The target is a HicB family antitoxin of a type II toxin-antitoxin system from Acidobacteriota.

Target sequence: MKNHVFNIVVEEDEHEDGRPAFRAYCPALESMGAATWGDTREEAIKHIGEVLHIIVDELSEEGKEIPPDALISSTRSSAVSVSV

Starting nanobody, numbered sequentially along the chain: QVQLVESGGGLVQPGGSLRLSCAASRSLTSSTQVGWYRQAPGKERESVASHGGGGFTGYADSVKGRFTISRDNAKNTVYLQMNSLKPEDTAVYYCTTIDFDRGTSSWGQGTQVTVSS

The predicted pose of the binder on its target:
């Protein structure tokens, strides 16, 4: 399985009733469905990771590359970036 | 693989309402995130609303307070109630699902919504 490091944004959001929520998305892939929510920051991060895995699998099945602007440079091993 | 069929689109005057429906070919569960995206002519497809199985809902800022996503698991149907419609809401609306247990997603074929005076 290939390893990819994605540039994601995690931000506070709210349910319509005012209960707190967290939105996580990958801006470069939002048009392909790379946006999700969670009740905690950790849940939102877990969900966007699962969504991105699905999208990568779909791109691979179609013979398409991941847009380079969705990825963070891999010049450092083990580096992960999360924007807040 | 779940198949999704949207319905309920059409032509409506500004300020009007529409309810979109999305029939799923397989049961929706608490591990299924459902959502609506839209694509206006010449624009990228954008997220409109999402509903997680745990009760979470999220909306794009441009539709907050006007649109409501819901689901009826007994009918395997997702809804988007669209009120106070504006011409800028004109788009093809797509139903989506993300099944976190199976690691799959699905998209419907879309239904056209046109808001014009």
């Amino acid at each position: 399985m290939k390893n990819h490091v994605f540039n994601i944004v995690v931000e506070e959001d709210e349910h319509e009733d005012g209960r707190p929520a967290f939105r996580a998305y990958c801006p470069a892939l939002e048009s392909m469905g790379a946006a999700t929510w969670g009740d905690t920051r950790e849940e939102a991060i877990k969900h966007i990771g699962e969504v991105l895995h699905i999208i990568v699998d779909e791109l691979s099945e179609e013979g398409k590359e991941i847009p380079p602007d969705a990825l963070i440079s891999s010049t450092r091993s083990s580096a992960v970036s999360v924007s807040v | 693989q779940v198949q999704l069929v949207e319905s309920g689109g059409g032509l409506v005057q500004p300020g009007g309402s529409l309810r979109l429906s999305c029939a799923a070919s397989r049961s929706l569960t608490s591990s299924t995130q459902v959502g609506w995206y839209r694509q206006a002519p010449g624009k990228e497809r954008e997220s409109v609303a999402s509903h997680g199985g745990g009760g979470f809902t999220g909306y794009a800022d441009s539709v907050k307070g006007r649109f409501t996503i819901s689901r009826d698991n007994a009918k395997n149907t997702v809804y988007l109630q669209m009120n106070s419609l504006k011409p800028e809401d004109t788009a093809v609306y797509y139903c989506t699902t993300i099944d976190f247990d199976r690691g799959t997603s699905s998209w419907g074929q879309g239904t056209q919504v046109t808001v014009s005076s």

All structures here are computed models, and the binding outcomes drawn from them are predictions rather than measurements.

## Variant 1: Q33E and F100R

In the binder, Q33 of CDR1 hydrogen-bonds to target T36, and F100 of CDR3 rests against the target helix at H47, E50 and V51. Swapping both leaves predicted binding about the same, so the starting design remains the parent sequence. E33 keeps the T36 bond, while R100 retains the packing and adds a hydrogen bond to target H47 and a salt bridge to E50. The cost of shedding water from charged groups may offset these gains.

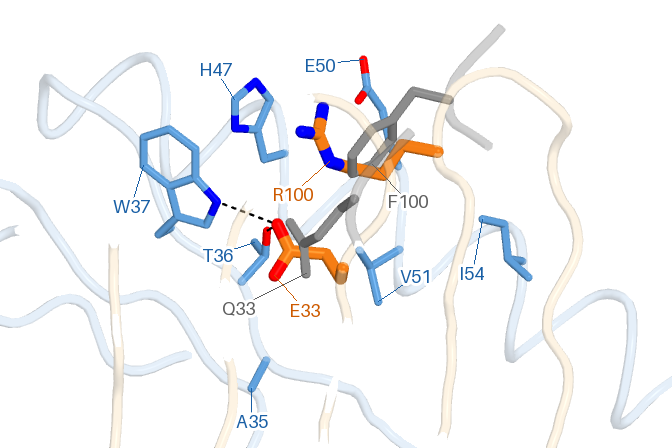
Q33E and F100R near target T36, H47, E50 and V51, with old side chains gray, new ones orange and target residues blue. These views use one predicted model apiece and draw its polar contacts as dashes; the discussion ignores those that don't recur across predictions.

## Variant 2: T57D and Y59M

Both CDR2 residues only graze target E16. The pair makes no appreciable difference to predicted binding and is dropped. D57 forms hydrogen bonds with target H15 and the E16 backbone, and M59 stays peripheral. Exposed bonds like these may be worth little more than bonds to water.

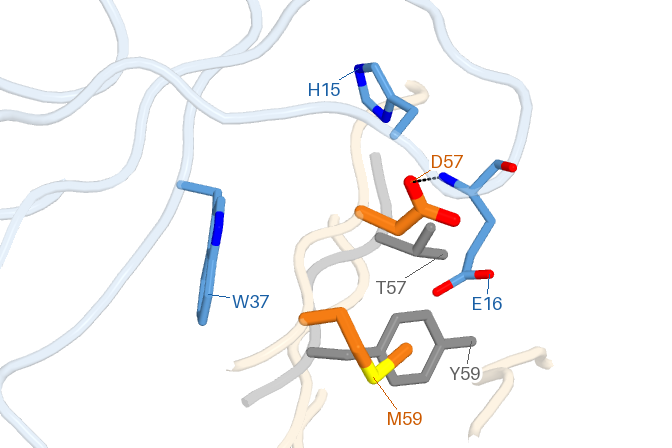
T57D and Y59M beside target H15, E16 and W37.

## Variant 3: S105E

S105 in CDR3 hydrogen-bonds to target E58. With glutamate there, predicted binding is essentially unchanged, and serine stays. The swap replaces the bond with two nearby negative charges, but new packing of framework R45 on target S31 may compensate.

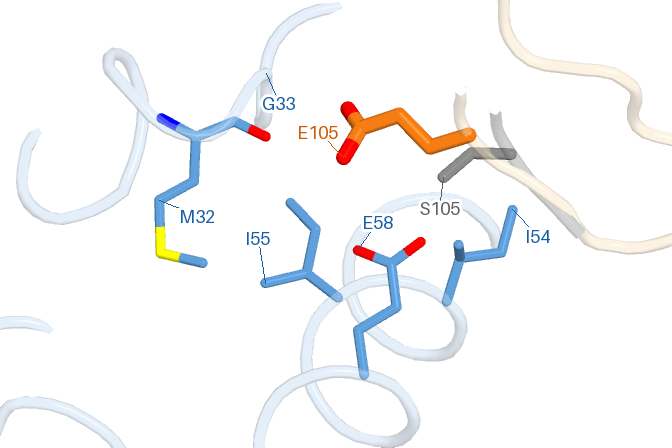
S105E near target I54, I55 and E58.

## Variant 4: I98A and G103Q

In CDR3, I98 packs against target V51, and G103 brushes target I54. This variant is predicted to bind worse and is discarded. It cannot be placed confidently on the target. Losing a hydrophobic contact or a flexible glycine could each be responsible.

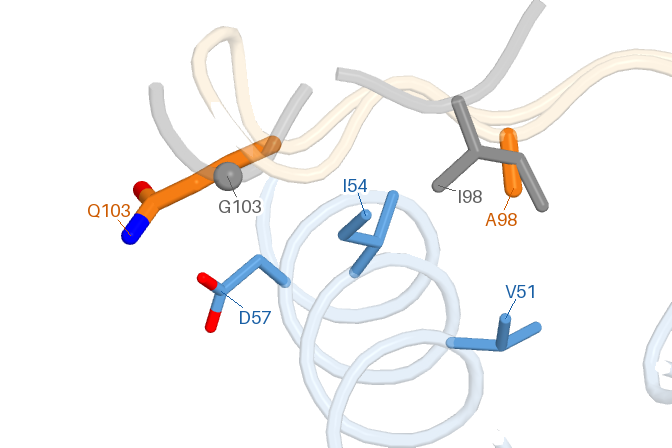
I98A and G103Q with target V51, I54 and D57.

## Variant 5: F56N

F56 in CDR2 lies against target W37. Asparagine is predicted to strengthen binding, and the variant becomes the parent sequence. N56 still meets W37 and adds hydrogen bonds to target D13, H15 and the E14 backbone. The pose shifts, bringing binder S105 onto target I54 and W107 onto target E58, so the gain may reflect reseating as much as the new bonds.

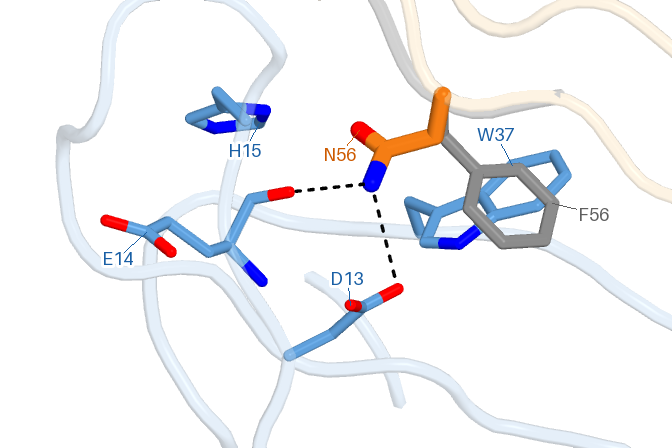
F56N among target D13, E14, H15 and W37, with the old binder laid onto the new pose.

## Variant 6: S50Y and T57I

Within CDR2, S50 packs on target W37, which T57 touches lightly. Together the swaps are predicted to weaken binding, and neither is kept. Y50 and I57 merely skim target R23 and E16, respectively, and binder G54 loses its backbone bond to E16. The larger side chains seem to disturb the loop without finding a surface to rest on.

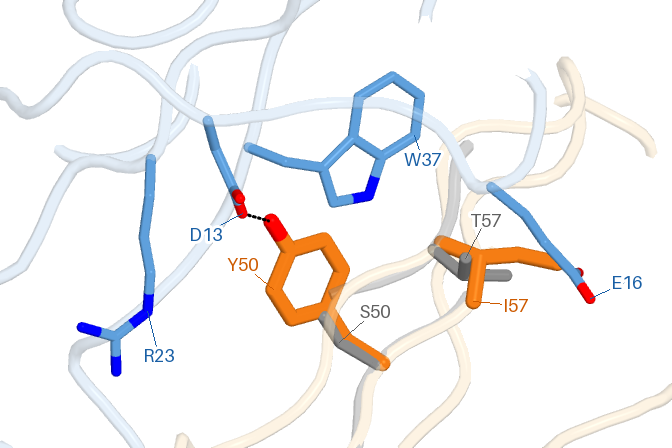
S50Y and T57I near target E16, R23 and W37, with the old binder laid onto the new pose.

## Variant 7: F100T

The ring of binder F100 covers target H47, E50 and V51. Threonine is predicted to bind far worse, so phenylalanine stays. No reliable pose emerges, which suggests that a short, polar side chain cannot reach and cover this helical patch.

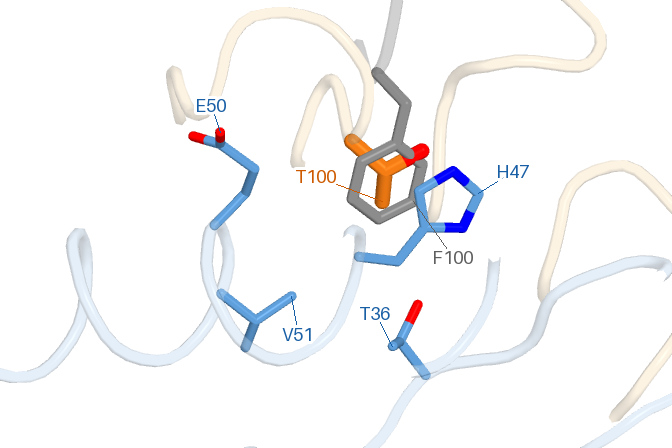
F100T with target T36, H47, E50 and V51.

## Variant 8: T57F and F100S

Binder T57 sits at the edge of target W37, while F100 leans on the helix around target H47. Predicted binding weakens sharply, and the parent sequence is retained. Again the docking is uncertain. Serine probably shares threonine's shortcoming at position 100, although T57F may contribute.

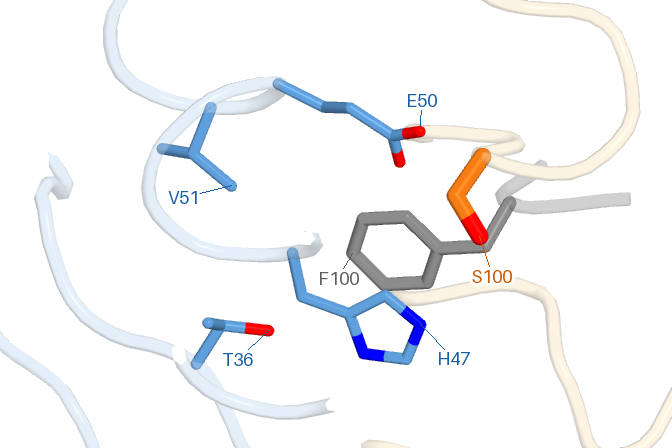
F100S near target H47, E50 and V51, with the variant laid onto the earlier design's pose.

## Variant 9: S105R

In the parent sequence, S105 packs against target I54. The arginine variant is predicted to bind better and is carried forward. R105 keeps that contact and forms a salt bridge with target E58, although binder N56 loses its bond to target D13. Arginine appears to suit both neighbors, offering a long aliphatic stem to the isoleucine and a positive tip to the glutamate.

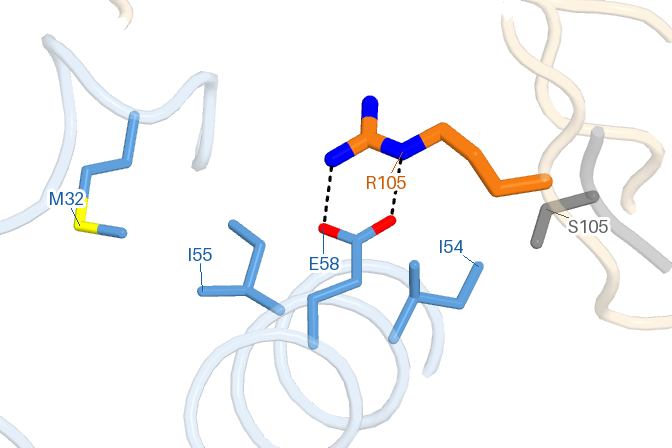
S105R beside target M32, I54, I55 and E58.

## Variant 10: N56Y and G103L

Binder N56 hydrogen-bonds to target H15 and the E14 backbone and packs on W37, while G103 scarcely reaches target I54. The swaps are predicted to weaken binding and are set aside. Y56 contacts target D13, H15, A21 and W37, and L103 meets target E50. However, framework Y37, R45 and S47 lose polar links to target M32, E62 and S31, respectively. Added bulk in the loops may pull the framework out of position.

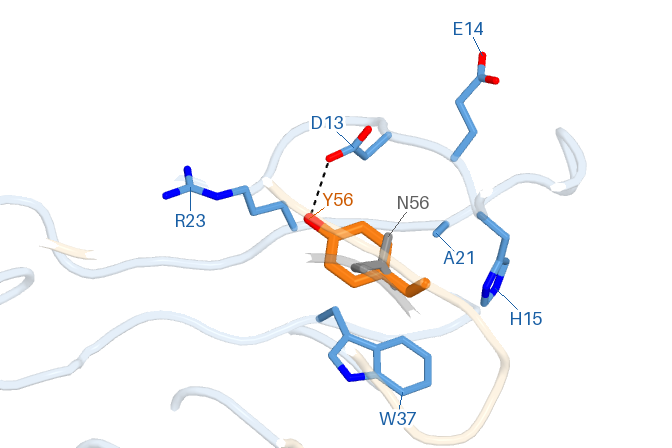
N56Y among target D13, H15, A21 and W37.

## Variant 11: R105F

Binder R105 engages both I54 and E58 of the target. With phenylalanine, the nanobody is predicted to bind worse, so arginine remains. F105 still packs on I54 but cannot form the salt bridge, which points to the charge as an important part of arginine's advantage.

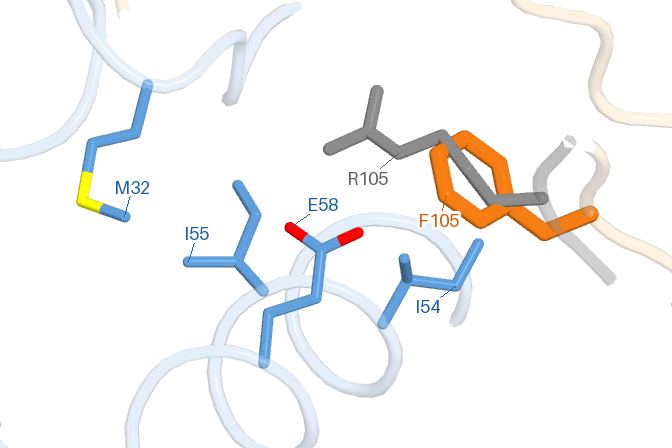
R105F near target I54, I55 and E58.

## Variant 12: S50G and G55D

In CDR2, S50 rests on target W37, and G55 grazes target E16. Weaker binding is predicted, and the variant is not adopted. G50 all but leaves W37, while D55 forms a salt bridge with target R19. The pose shifts, and framework Y37 and R45 let go of target M32 and E62. Their replacement contacts and the new ion pair apparently fail to cover these losses.

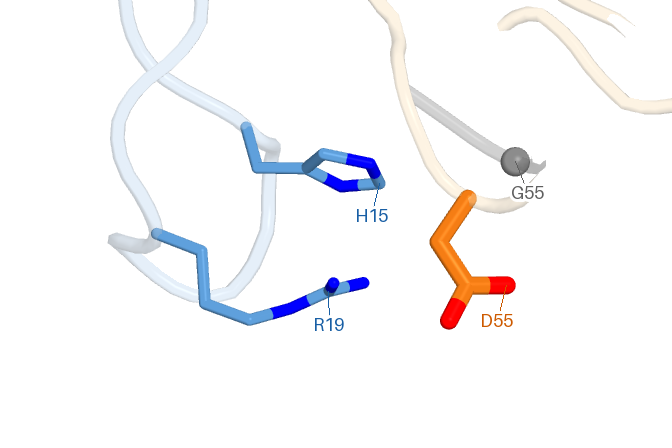
G55D near target H15 and R19, with the old binder laid onto the new pose.

## Variant 13: G52A and R105Q

G52 in CDR2 lightly touches target W37, and R105 spans target I54 and E58. This variant is predicted to bind far worse and is dropped. A52 has no lasting contact, and Q105 trades both arginine interactions for a bond to the target M32 backbone. Framework contacts with target S31, M32 and E62 also disappear. Losing the charge probably matters, but alanine may also strain CDR2.

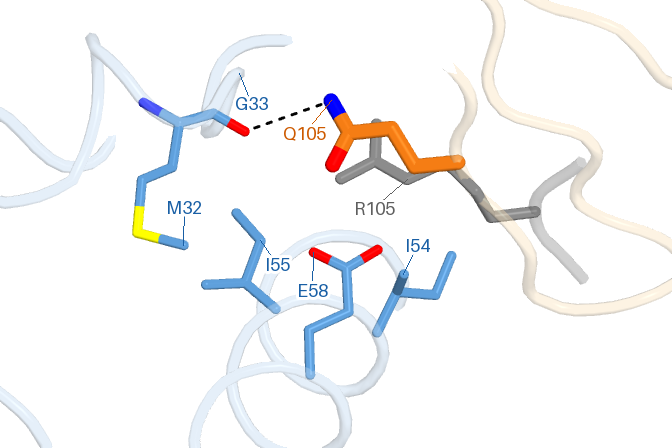
R105Q with target M32, I54 and E58.

## Variant 14: N56L and F100L

Binder N56 bonds to target E14 and H15 beside W37, and F100 covers target H47, E50 and V51. The two leucines are predicted to strengthen binding, and both enter the parent sequence. L56 packs across target D13, H15, A21 and W37, whereas L100 packs only on H47. A close nonpolar fit at position 56 may outweigh the lost hydrogen bonds, but the two swaps cannot be credited separately.

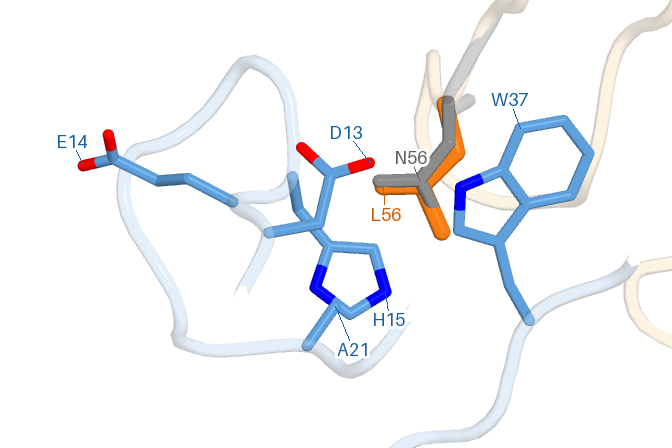
N56L among target D13, H15, A21 and W37.

## Variant 15: G55K and L100I

Binder G55 makes glancing contact with target E16, and L100 packs on target H47. The variant is predicted to bind worse, leaving the parent sequence in place. K55 lies against E16 without a salt bridge, I100 still meets H47, and framework W107 loses a hydrogen bond to target E58. Either the loss of glycine's flexibility or isoleucine's branching near the backbone could alter the fit.

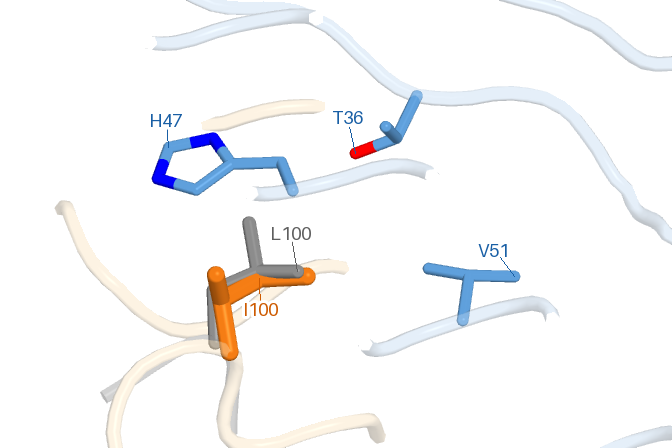
L100I near target T36, H47 and V51.

## Variant 16: S50F and G53Q

In CDR2, S50 contacts target W37, while G53 just reaches target H15. These swaps are predicted to weaken binding greatly and are not retained. F50 packs on W37, but binder Q33 loses its packing there. Q53 brushes target H15, W37, G38, D39, E43 and H47 without settling on any, which may indicate crowding.

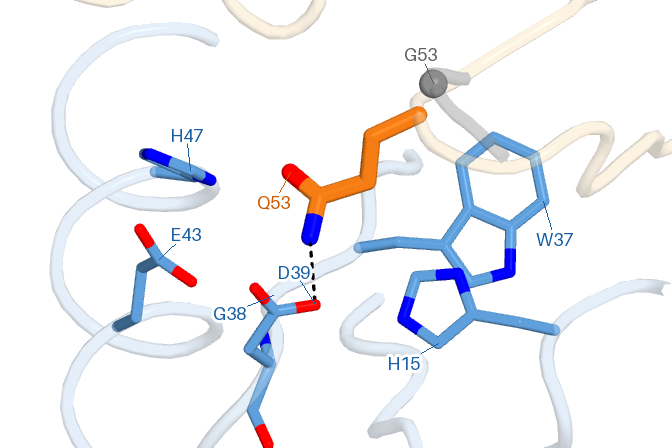
G53Q near target H15, W37, D39, E43 and H47.

## Variant 17: T32D and S50F

T32 in CDR1 has no persistent target contact, and S50 in CDR2 lies against target W37. This time the nanobody is predicted to bind better, and both swaps are kept. F50 packs on the target strand at A35 and T36. Binder H51 gains a hydrogen bond and packing with target E16, and the G54 backbone bonds to target R19, although binder Q33 again loses W37. D32 makes no steady contact, so any effect is probably indirect. The contrast with variant 16 suggests that G53Q caused that setback, though S50F is never tested alone.

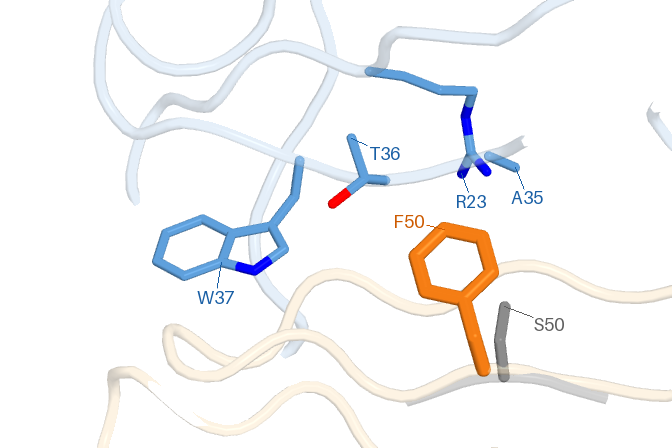
S50F with target R23, A35, T36 and W37.

## What the predictions favor

Variant 17 is the best design overall. It carries T32D, S50F, F56L, F100L and S105R, has a confidently modeled interface, and is predicted to bind far better than the starting nanobody.

Final sequence: QVQLVESGGGLVQPGGSLRLSCAASRSLTSSDQVGWYRQAPGKERESVAFHGGGGLTGYADSVKGRFTISRDNAKNTVYLQMNSLKPEDTAVYYCTTIDLDRGTRSWGQGTQVTVSS

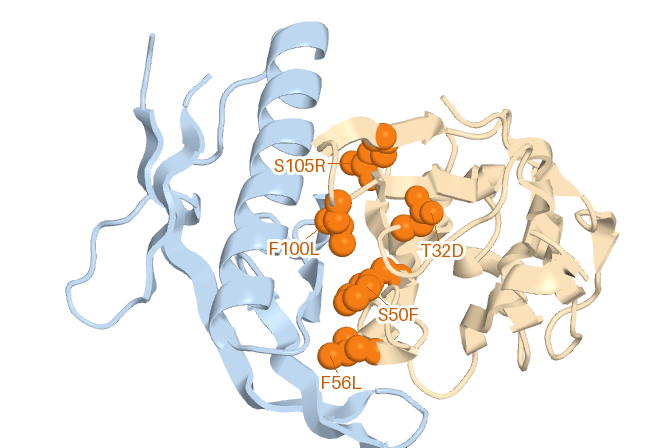
The final complex, with the target pale blue, the binder pale orange and side chains that differ from the start shown as orange spheres.

Along the target's strands, the predictions favor nonpolar packing from CDR2, with leucine at position 56 against target H15 and W37, and phenylalanine at position 50 against A35 and T36. Hydrogen bonds surround this patch, linking binder Q33 to target A35 and T36, H51 to target E16, and the CDR2 backbone to target H15, E16, R19 and R23.

On the helical side, they favor a sizable side chain such as leucine at binder position 100 against target H47, the retained I98 against target I54, and arginine at 105 to pack on I54 and pair with E58. Framework Y37, S47 and E44 complete the interface at target M32, S31 and K64, respectively.

The models argue against short polar residues at position 100, loss of the positive charge at 105, and swaps that add local contacts while loosening the framework's hold. Binder glycines 52, 53, 55 and 103 seem best left alone, since every variant replacing one is predicted to bind worse, although each also carries a second swap.